A glutamate on a β-strand of human Cadherin-23 lay at the heart of this site, touched by both chains of the starting antibody Fv. The structures and outcomes here reflect how a structure prediction saw the interface, and none was measured in a lab.

Target: SNASYEAAILENLALGTEIVRVQAYSIDNLNQITYRFNAYTSTQAKALFKIDAITGVITVQGLVDREKGDFYTLTVVADDGGPKVDSTVKVYITVLDENDNSPRF

Starting Fv: VH: QVQLQQWGAGLLKPSETLSLTCAVYGGSFTNAFLSWIRQPPGKGLEWIGEIFDLRYINYNPSLKSRVTMSVDTSKNQFSLKVSSVTAADTAVYFCARFELGRGITDVWGKGTTVTVSS VL: QSVLTQPPSASGTPGQRVSISCSGSSSNIGSTTVWWYQQLPGTAPKLLIFLNDDRPSGVPDRFSGSKSGTSASLAISGLRSEDEADYYCAARDSRDGSNVFGTGTKVTVL

In silico complex, binder last:
Amino acid sequence: SNASYEAAILENLALGTEIVRVQAYSIDNLNQITYRFNAYTSTQAKALFKIDAITGVITVQGLVDREKGDFYTLTVVADDGGPKVDSTVKVYITVLDENDNSPRF
Amino acid sequence: QVQLQQWGAGLLKPSETLSLTCAVYGGSFTNAFLSWIRQPPGKGLEWIGEIFDLRYINYNPSLKSRVTMSVDTSKNQFSLKVSSVTAADTAVYFCARFELGRGITDVWGKGTTVTVSS
Amino acid sequence: QSVLTQPPSASGTPGQRVSISCSGSSSNIGSTTVWWYQQLPGTAPKLLIFLNDDRPSGVPDRFSGSKSGTSASLAISGLRSEDEADYYCAARDSRDGSNVFGTGTKVTVL
Repeated sequence: SNASYEAAILENLALGTEIVRVQAYSIDNLNQITYRFNAYTSTQAKALFKIDAITGVITVQGLVDREKGDFYTLTVVADDGGPKVDSTVKVYITVLDENDNSPRF
Repeated sequence: QVQLQQWGAGLLKPSETLSLTCAVYGGSFTNAFLSWIRQPPGKGLEWIGEIFDLRYINYNPSLKSRVTMSVDTSKNQFSLKVSSVTAADTAVYFCARFELGRGITDVWGKGTTVTVSS
Repeated sequence: QSVLTQPPSASGTPGQRVSISCSGSSSNIGSTTVWWYQQLPGTAPKLLIFLNDDRPSGVPDRFSGSKSGTSASLAISGLRSEDEADYYCAARDSRDGSNVFGTGTKVTVL
């Protein structure tokens, strides 16, 4: 119930920009954890986002256009090489409107 | 631990400008929503506006013409101004910070009571 | 603008389950995620539920959320006297990105 990750991005993000880092098993043990998106992650989301198998860092790899989608769910599998239950975590990404005409800094 | 401290003038006359400031201790402005929320006496919560990551601002559409939020990064503070106040602006005003990441971590100021005299 | 509609009050005895409804529209609850806040008397609100049914660290699992269509519900199982508070739902409106709060529900523990 608290294994999910939240992120928000603007639609003007440069490709390669880090969004969030997933860290599923930092405490428990073993060796090598590898990360991947599973089949429940949509084709559209896989086209826009990628995850580094070693570090768990999720980055932008496609052009994010809020008119084509303003919310994405990524289902990440953390695999420790063990025999068993898939460890998954959800990553929720909200796309904020770049053209909202309220900026003042 | 992140903490918020807020301040500003609590007693105003109609037509004046409400000005409140919120300081963020122990946290940055990145990857977080910085929000103002108000609560009239005995009533519910009303969202005023938010800033995300120093680049995105959005306001309650019913207040947008009178509200300005701003950030002073050198002081790690964000501020709210509400112009042309009336008795309807009487409320407790809260600042809040919602940090994204593994889940969401929220921190709130203690509130500032603002009264607009009749 | 639009507000999310909640019953003004709800009550139960210790140990009971209390549910609070939250009714919205297709542009808010129907399109975005629902958040719940707890406000103890005399204090600032505190996030209780985000993403319809997820809990921040430190929130006990006797608080649970659900969403169906344009409505959402917060359930408190094993009701305790410290749960006596006001509860607000909230959701983003997908049309303009604004946040909309519910009208609030006062929970009384009898």

H: and L: mark the binder's heavy and light chains, and unprefixed residues are the target's. Numbering is sequential along each chain.

### Variant 1: H:L54V + L:S94I + L:D96Y

H:L54 grazed F105, L:S94 grazed R66, and L:D96 had no lasting contact. The replacements were computed to be neutral, so the parent (the best design so far) stayed. The pose shifted, but the new side chains at most brushed the target, probably too lightly to matter.

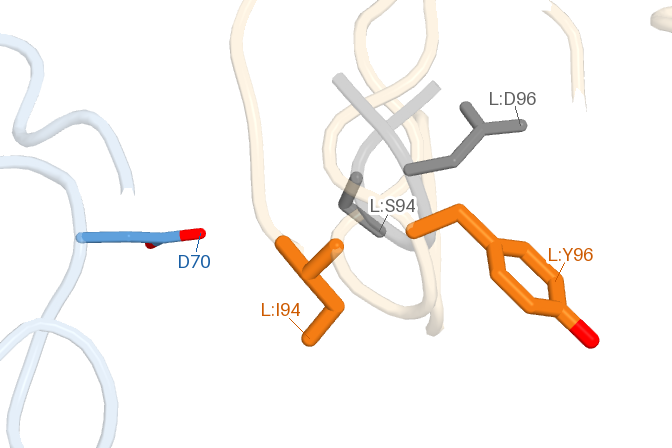
L:S94I + L:D96Y near D70, with old side chains in gray, new ones in orange and target residues in blue. Here and below, any dashes link polar atoms that lie close in one sampled model; the text follows the consensus of the predictions, so the two can differ.

### Variant 2: H:N58R

H:N58, in CDR-H2, had no regular partner on the target. Predicted binding was about unchanged, and the parent was kept. In a shifted pose, the arginine formed a salt bridge with D100 and hydrogen-bonded to its backbone. Ion pairs on loops often barely repay the cost of shedding water, which may have applied here.

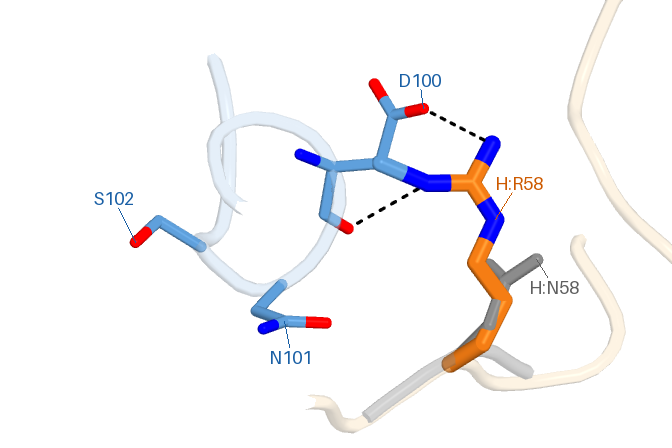
H:N58R with D100, N101 and S102.

### Variant 3: H:R55L + H:R102Q + L:R55Q

H:R55 rested on L10, H:R102 hydrogen-bonded to Y5 and the Q23 backbone, and L:R55 made a backbone bond with S1. The calculation showed no preference, so the arginines stayed. The pose moved, yet H:L55 still met L10 and H:Q102 lay against A3 and Y5, suggesting that neither position needed a positive charge.

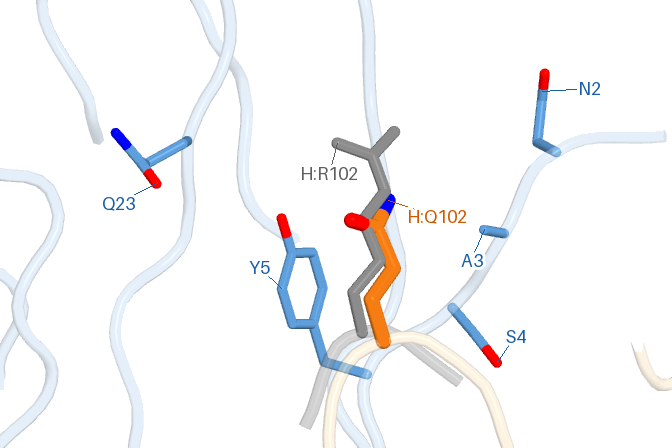
H:R102Q with A3, Y5 and Q23.

### Variant 4: L:T33V

L:T33, in CDR-L1, sat against F71. Valine was predicted to strengthen binding, and this variant became the parent. The F71 contact remained, and the heavy chain gained contacts with A3, D97 and N101. Valine has threonine's shape with a methyl in place of the hydroxyl, which likely suited the aromatic ring better.

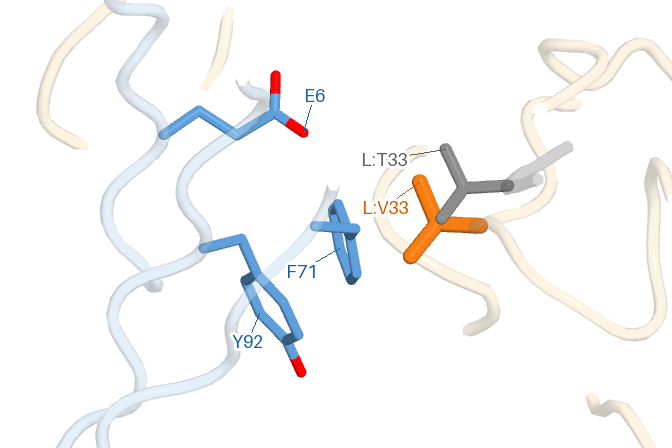
L:T33V with E6, F71 and Y92.

### Variant 5: H:G101Y + L:R55Y + L:R95N

H:G101 paired backbone to backbone with E6, L:R55 now had no stable contact, and L:R95 skimmed R66. The set was computed to be unfavorable and was dropped. H:Y101 kept the backbone bond and reached Y5, V20 and R21, but the pose shifted and CDR-H2 lost contacts with L10, D97 and N101. The ring's bulk may have displaced the Fv, though it was not tested alone.

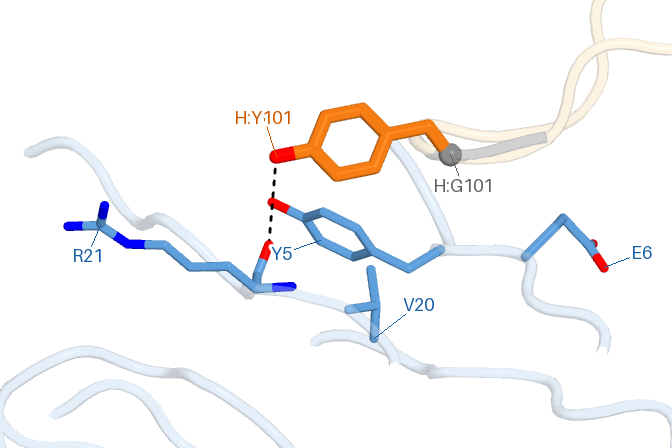
H:G101Y with Y5, E6, V20 and R21.

### Variant 6: L:R92Q

L:R92, in CDR-L3, made only glancing contact with T94 and L96. Glutamine was strongly disfavored by the calculation and was discarded. The Fv could no longer be placed reliably on the target. Such light contacts did not explain the loss; perhaps the arginine supported the surrounding loops.

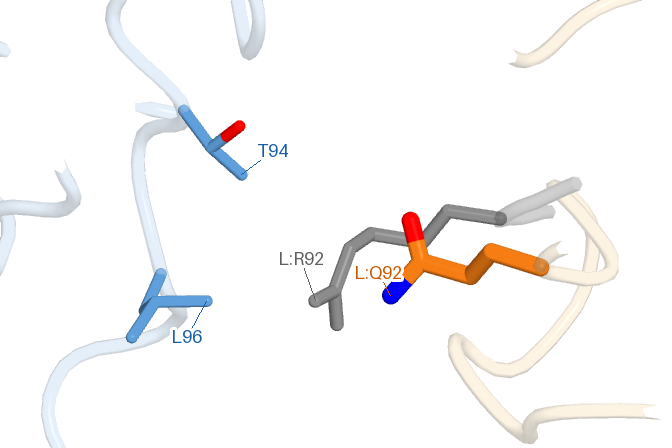
L:R92Q with T94 and L96.

### Variant 7: H:F52M + H:I57N + H:L100I

H:F52 covered A8 and L96, the H:I57 backbone bonded to N101, and H:L100 lay along E6, A7 and A8. These replacements were predicted to weaken binding and were not kept. H:I100 retained its partners and H:N57 gained contacts from N101 to P103, but H:M52 no longer reached A8. Losing the ring over that nonpolar patch was one plausible cause.

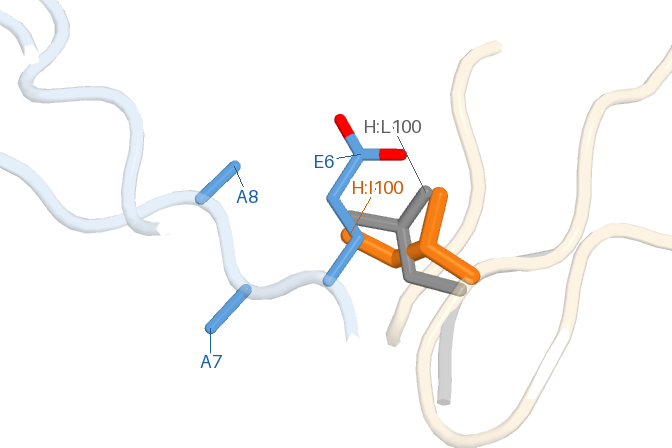
H:L100I with E6, A7 and A8.

### Variant 8: L:L51F

L:L51, in CDR-L2, leaned on E6 and Y92. The calculation disfavored phenylalanine, leaving the parent in place. The ring touched F71 and Y92 but left E6, and in the shifted pose H:R102 lost A3. With these neighbors, the larger side chain apparently required a costly rearrangement.

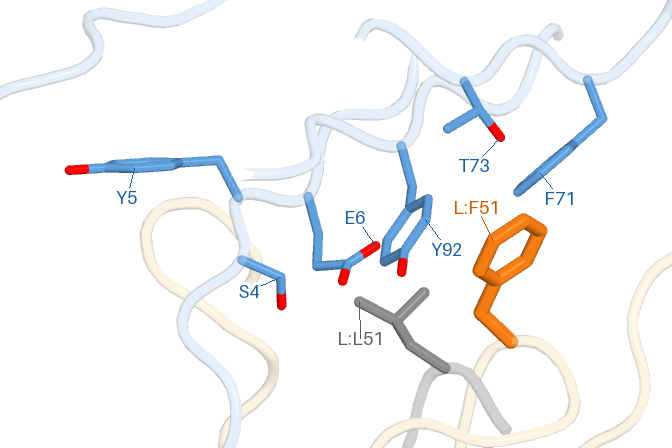
L:L51F with S4, E6, F71 and Y92.

### Variant 9: H:R102E + L:T32H + L:L51F

H:R102 hydrogen-bonded to Y5 and the backbones of A3 and Q23, L:T32 had no consistent contact, and L:L51 touched E6 and Y92. Together the replacements were predicted to strengthen binding greatly, and all were carried forward.

L:H32 hydrogen-bonded to D70 and lay against F71, while L:S94 also gained a bond to D70. H:E102 kept contact with Y5, and L:F51 now spanned S4, E6 and Y92. Since that phenylalanine had been unfavorable alone, its companions either changed its fit or outweighed its cost.

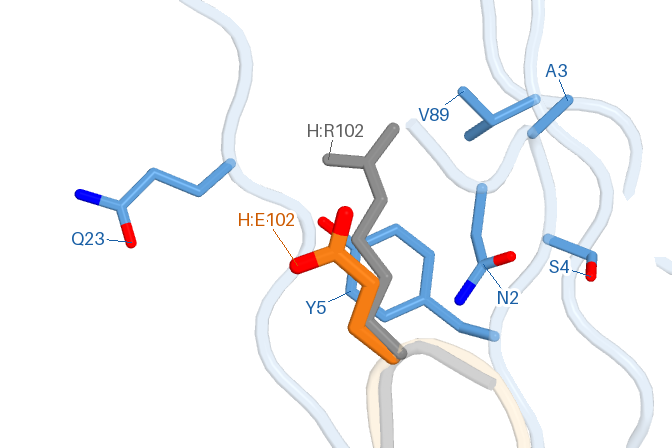
H:R102E with A3, Y5, Q23 and V89.

### Variant 10: L:H32T

This replacement restored threonine where L:H32 engaged D70 and F71. It was computed to be highly unfavorable, so histidine stayed. No dependable pose emerged, pointing to the histidine as essential in this background. Threonine was probably too short to reach either partner.

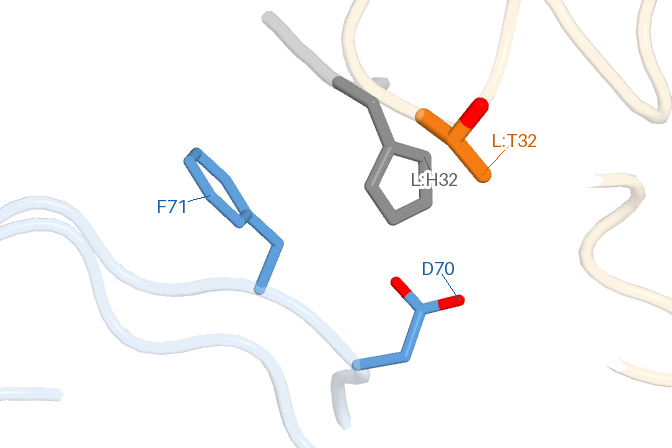
L:H32T with D70 and F71.

### Variant 11: H:F98R

H:F98, in CDR-H3, made no sustained contact with the target. Arginine was favored by the calculation and joined the parent. It formed a salt bridge with E6, while H:I104 drew back from that residue. A carboxylate ringed by nonpolar side chains is costly to bury, so a countercharge likely helped more here than at D100.

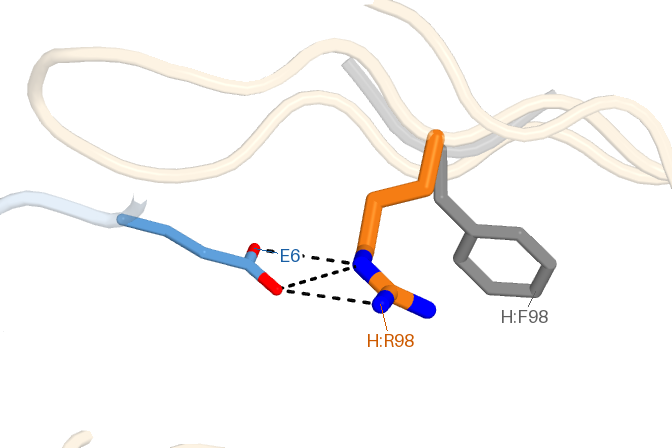
H:F98R with E6.

### Variant 12: H:I104H + L:H32Y + L:F51Y

H:I104 only brushed E6, L:H32 held D70 and F71, and L:F51 covered S4, E6 and Y92. The combination was predicted to weaken binding sharply and was rejected. Both tyrosines kept their partners, and L:Y51 added a hydrogen bond to E6. However, H:H104 had no stable contact, L:W35 lost E6, and L:S94 lost its bond to D70. Crowding was possible, but the contacts did not explain so large a drop.

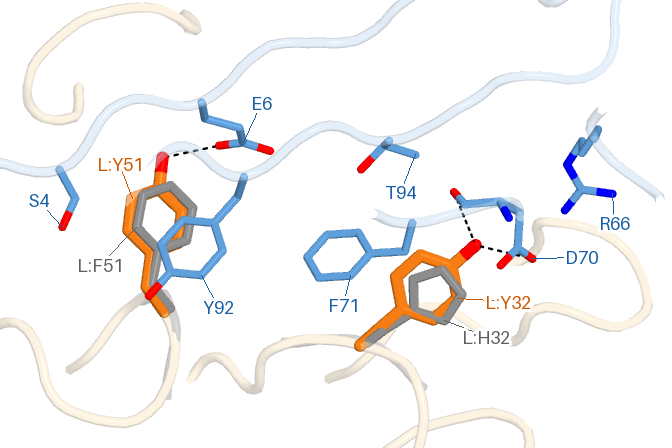
L:H32Y + L:F51Y with S4, E6, D70, F71 and Y92.

### Variant 13: H:Y56L + L:V33M + L:S94N

H:Y56 lay over L10 and L96, L:V33 met F71 and Y92, and L:S94 hydrogen-bonded to R66 and D70. The calculation strongly disfavored this set, and the parent stood. H:L56 kept its partners and added D97 through N99, L:M33 still met both rings, and L:N94 lost the D70 bond. That loss or a poorer fit of either nonpolar replacement could have been responsible.

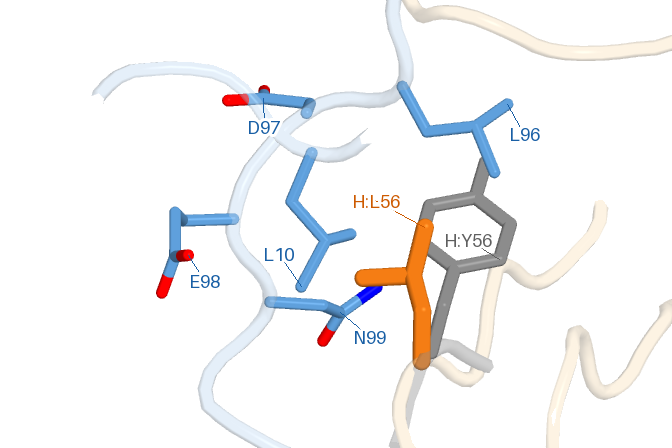
H:Y56L with L10 and L96 through N99.

### Variant 14: H:F52V + H:L54F + H:R55F

In CDR-H2, H:F52 contacted A8 and L96, H:L54 met F105, and H:R55 rested on L10. The variant was computed to be unfavorable and was set aside. H:V52 kept only L96, H:F54 left F105, and H:F55 traded L10 for a backbone bond to R104. H:F33 also came off A8 and L96, so the likely cost was uncovering the nonpolar patch.

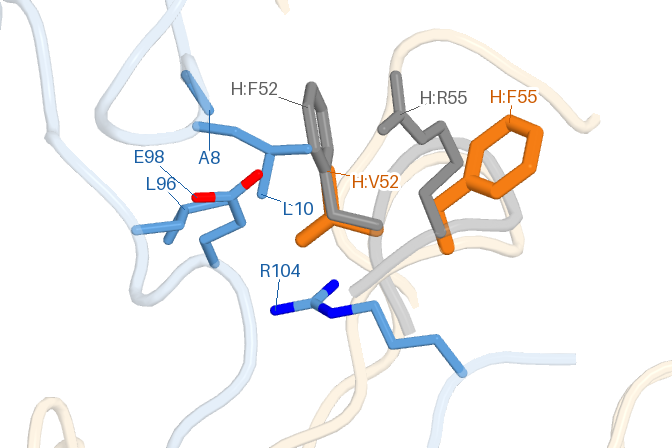
H:F52V + H:R55F with A8, L10, L96 and R104.

### The best design and what the target preferred

Variant 11 was the best overall, predicted to bind far more strongly than the start. It carried H:F98R + H:R102E + L:T32H + L:T33V + L:L51F.

Final Fv: VH: QVQLQQWGAGLLKPSETLSLTCAVYGGSFTNAFLSWIRQPPGKGLEWIGEIFDLRYINYNPSLKSRVTMSVDTSKNQFSLKVSSVTAADTAVYFCARRELGEGITDVWGKGTTVTVSS VL: QSVLTQPPSASGTPGQRVSISCSGSSSNIGSHVVWWYQQLPGTAPKLLIFFNDDRPSGVPDRFSGSKSGTSASLAISGLRSEDEADYYCAARDSRDGSNVFGTGTKVTVL

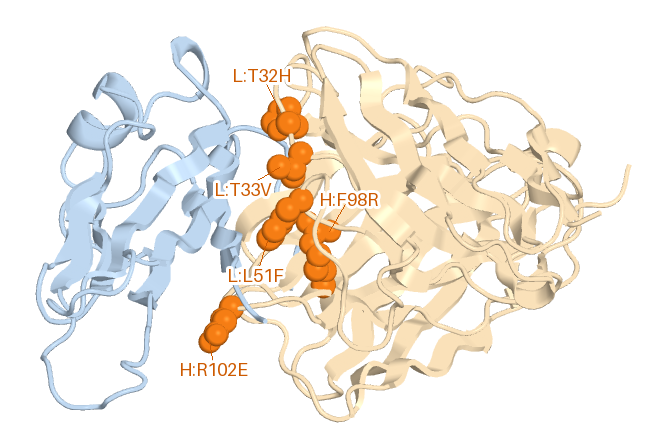
The whole final complex, with the target in pale blue, the binder in pale orange and side chains that differ from the start as orange spheres.

The predictions most clearly favored arginine at H:98 to pair with E6, histidine at L:32 to engage D70 and F71, and a small nonpolar valine at L:33 against F71 and Y92. H:E102 and L:F51 were favored only as part of a set.

They also favored keeping L:R92 beside T94. Less certainly, since the evidence came from combined replacements, they preferred aromatic rings at H:52 and H:56 over A8, L10 and L96, serine at L:94 by D70, and glycine at H:101, where CDR-H3 paired with the target's strand.

The changes to avoid were those that uncovered the nonpolar patch or removed bonds to D70. Extra contacts along the D97 to F105 loop were a poor guide, as they also appeared in neutral and disfavored variants.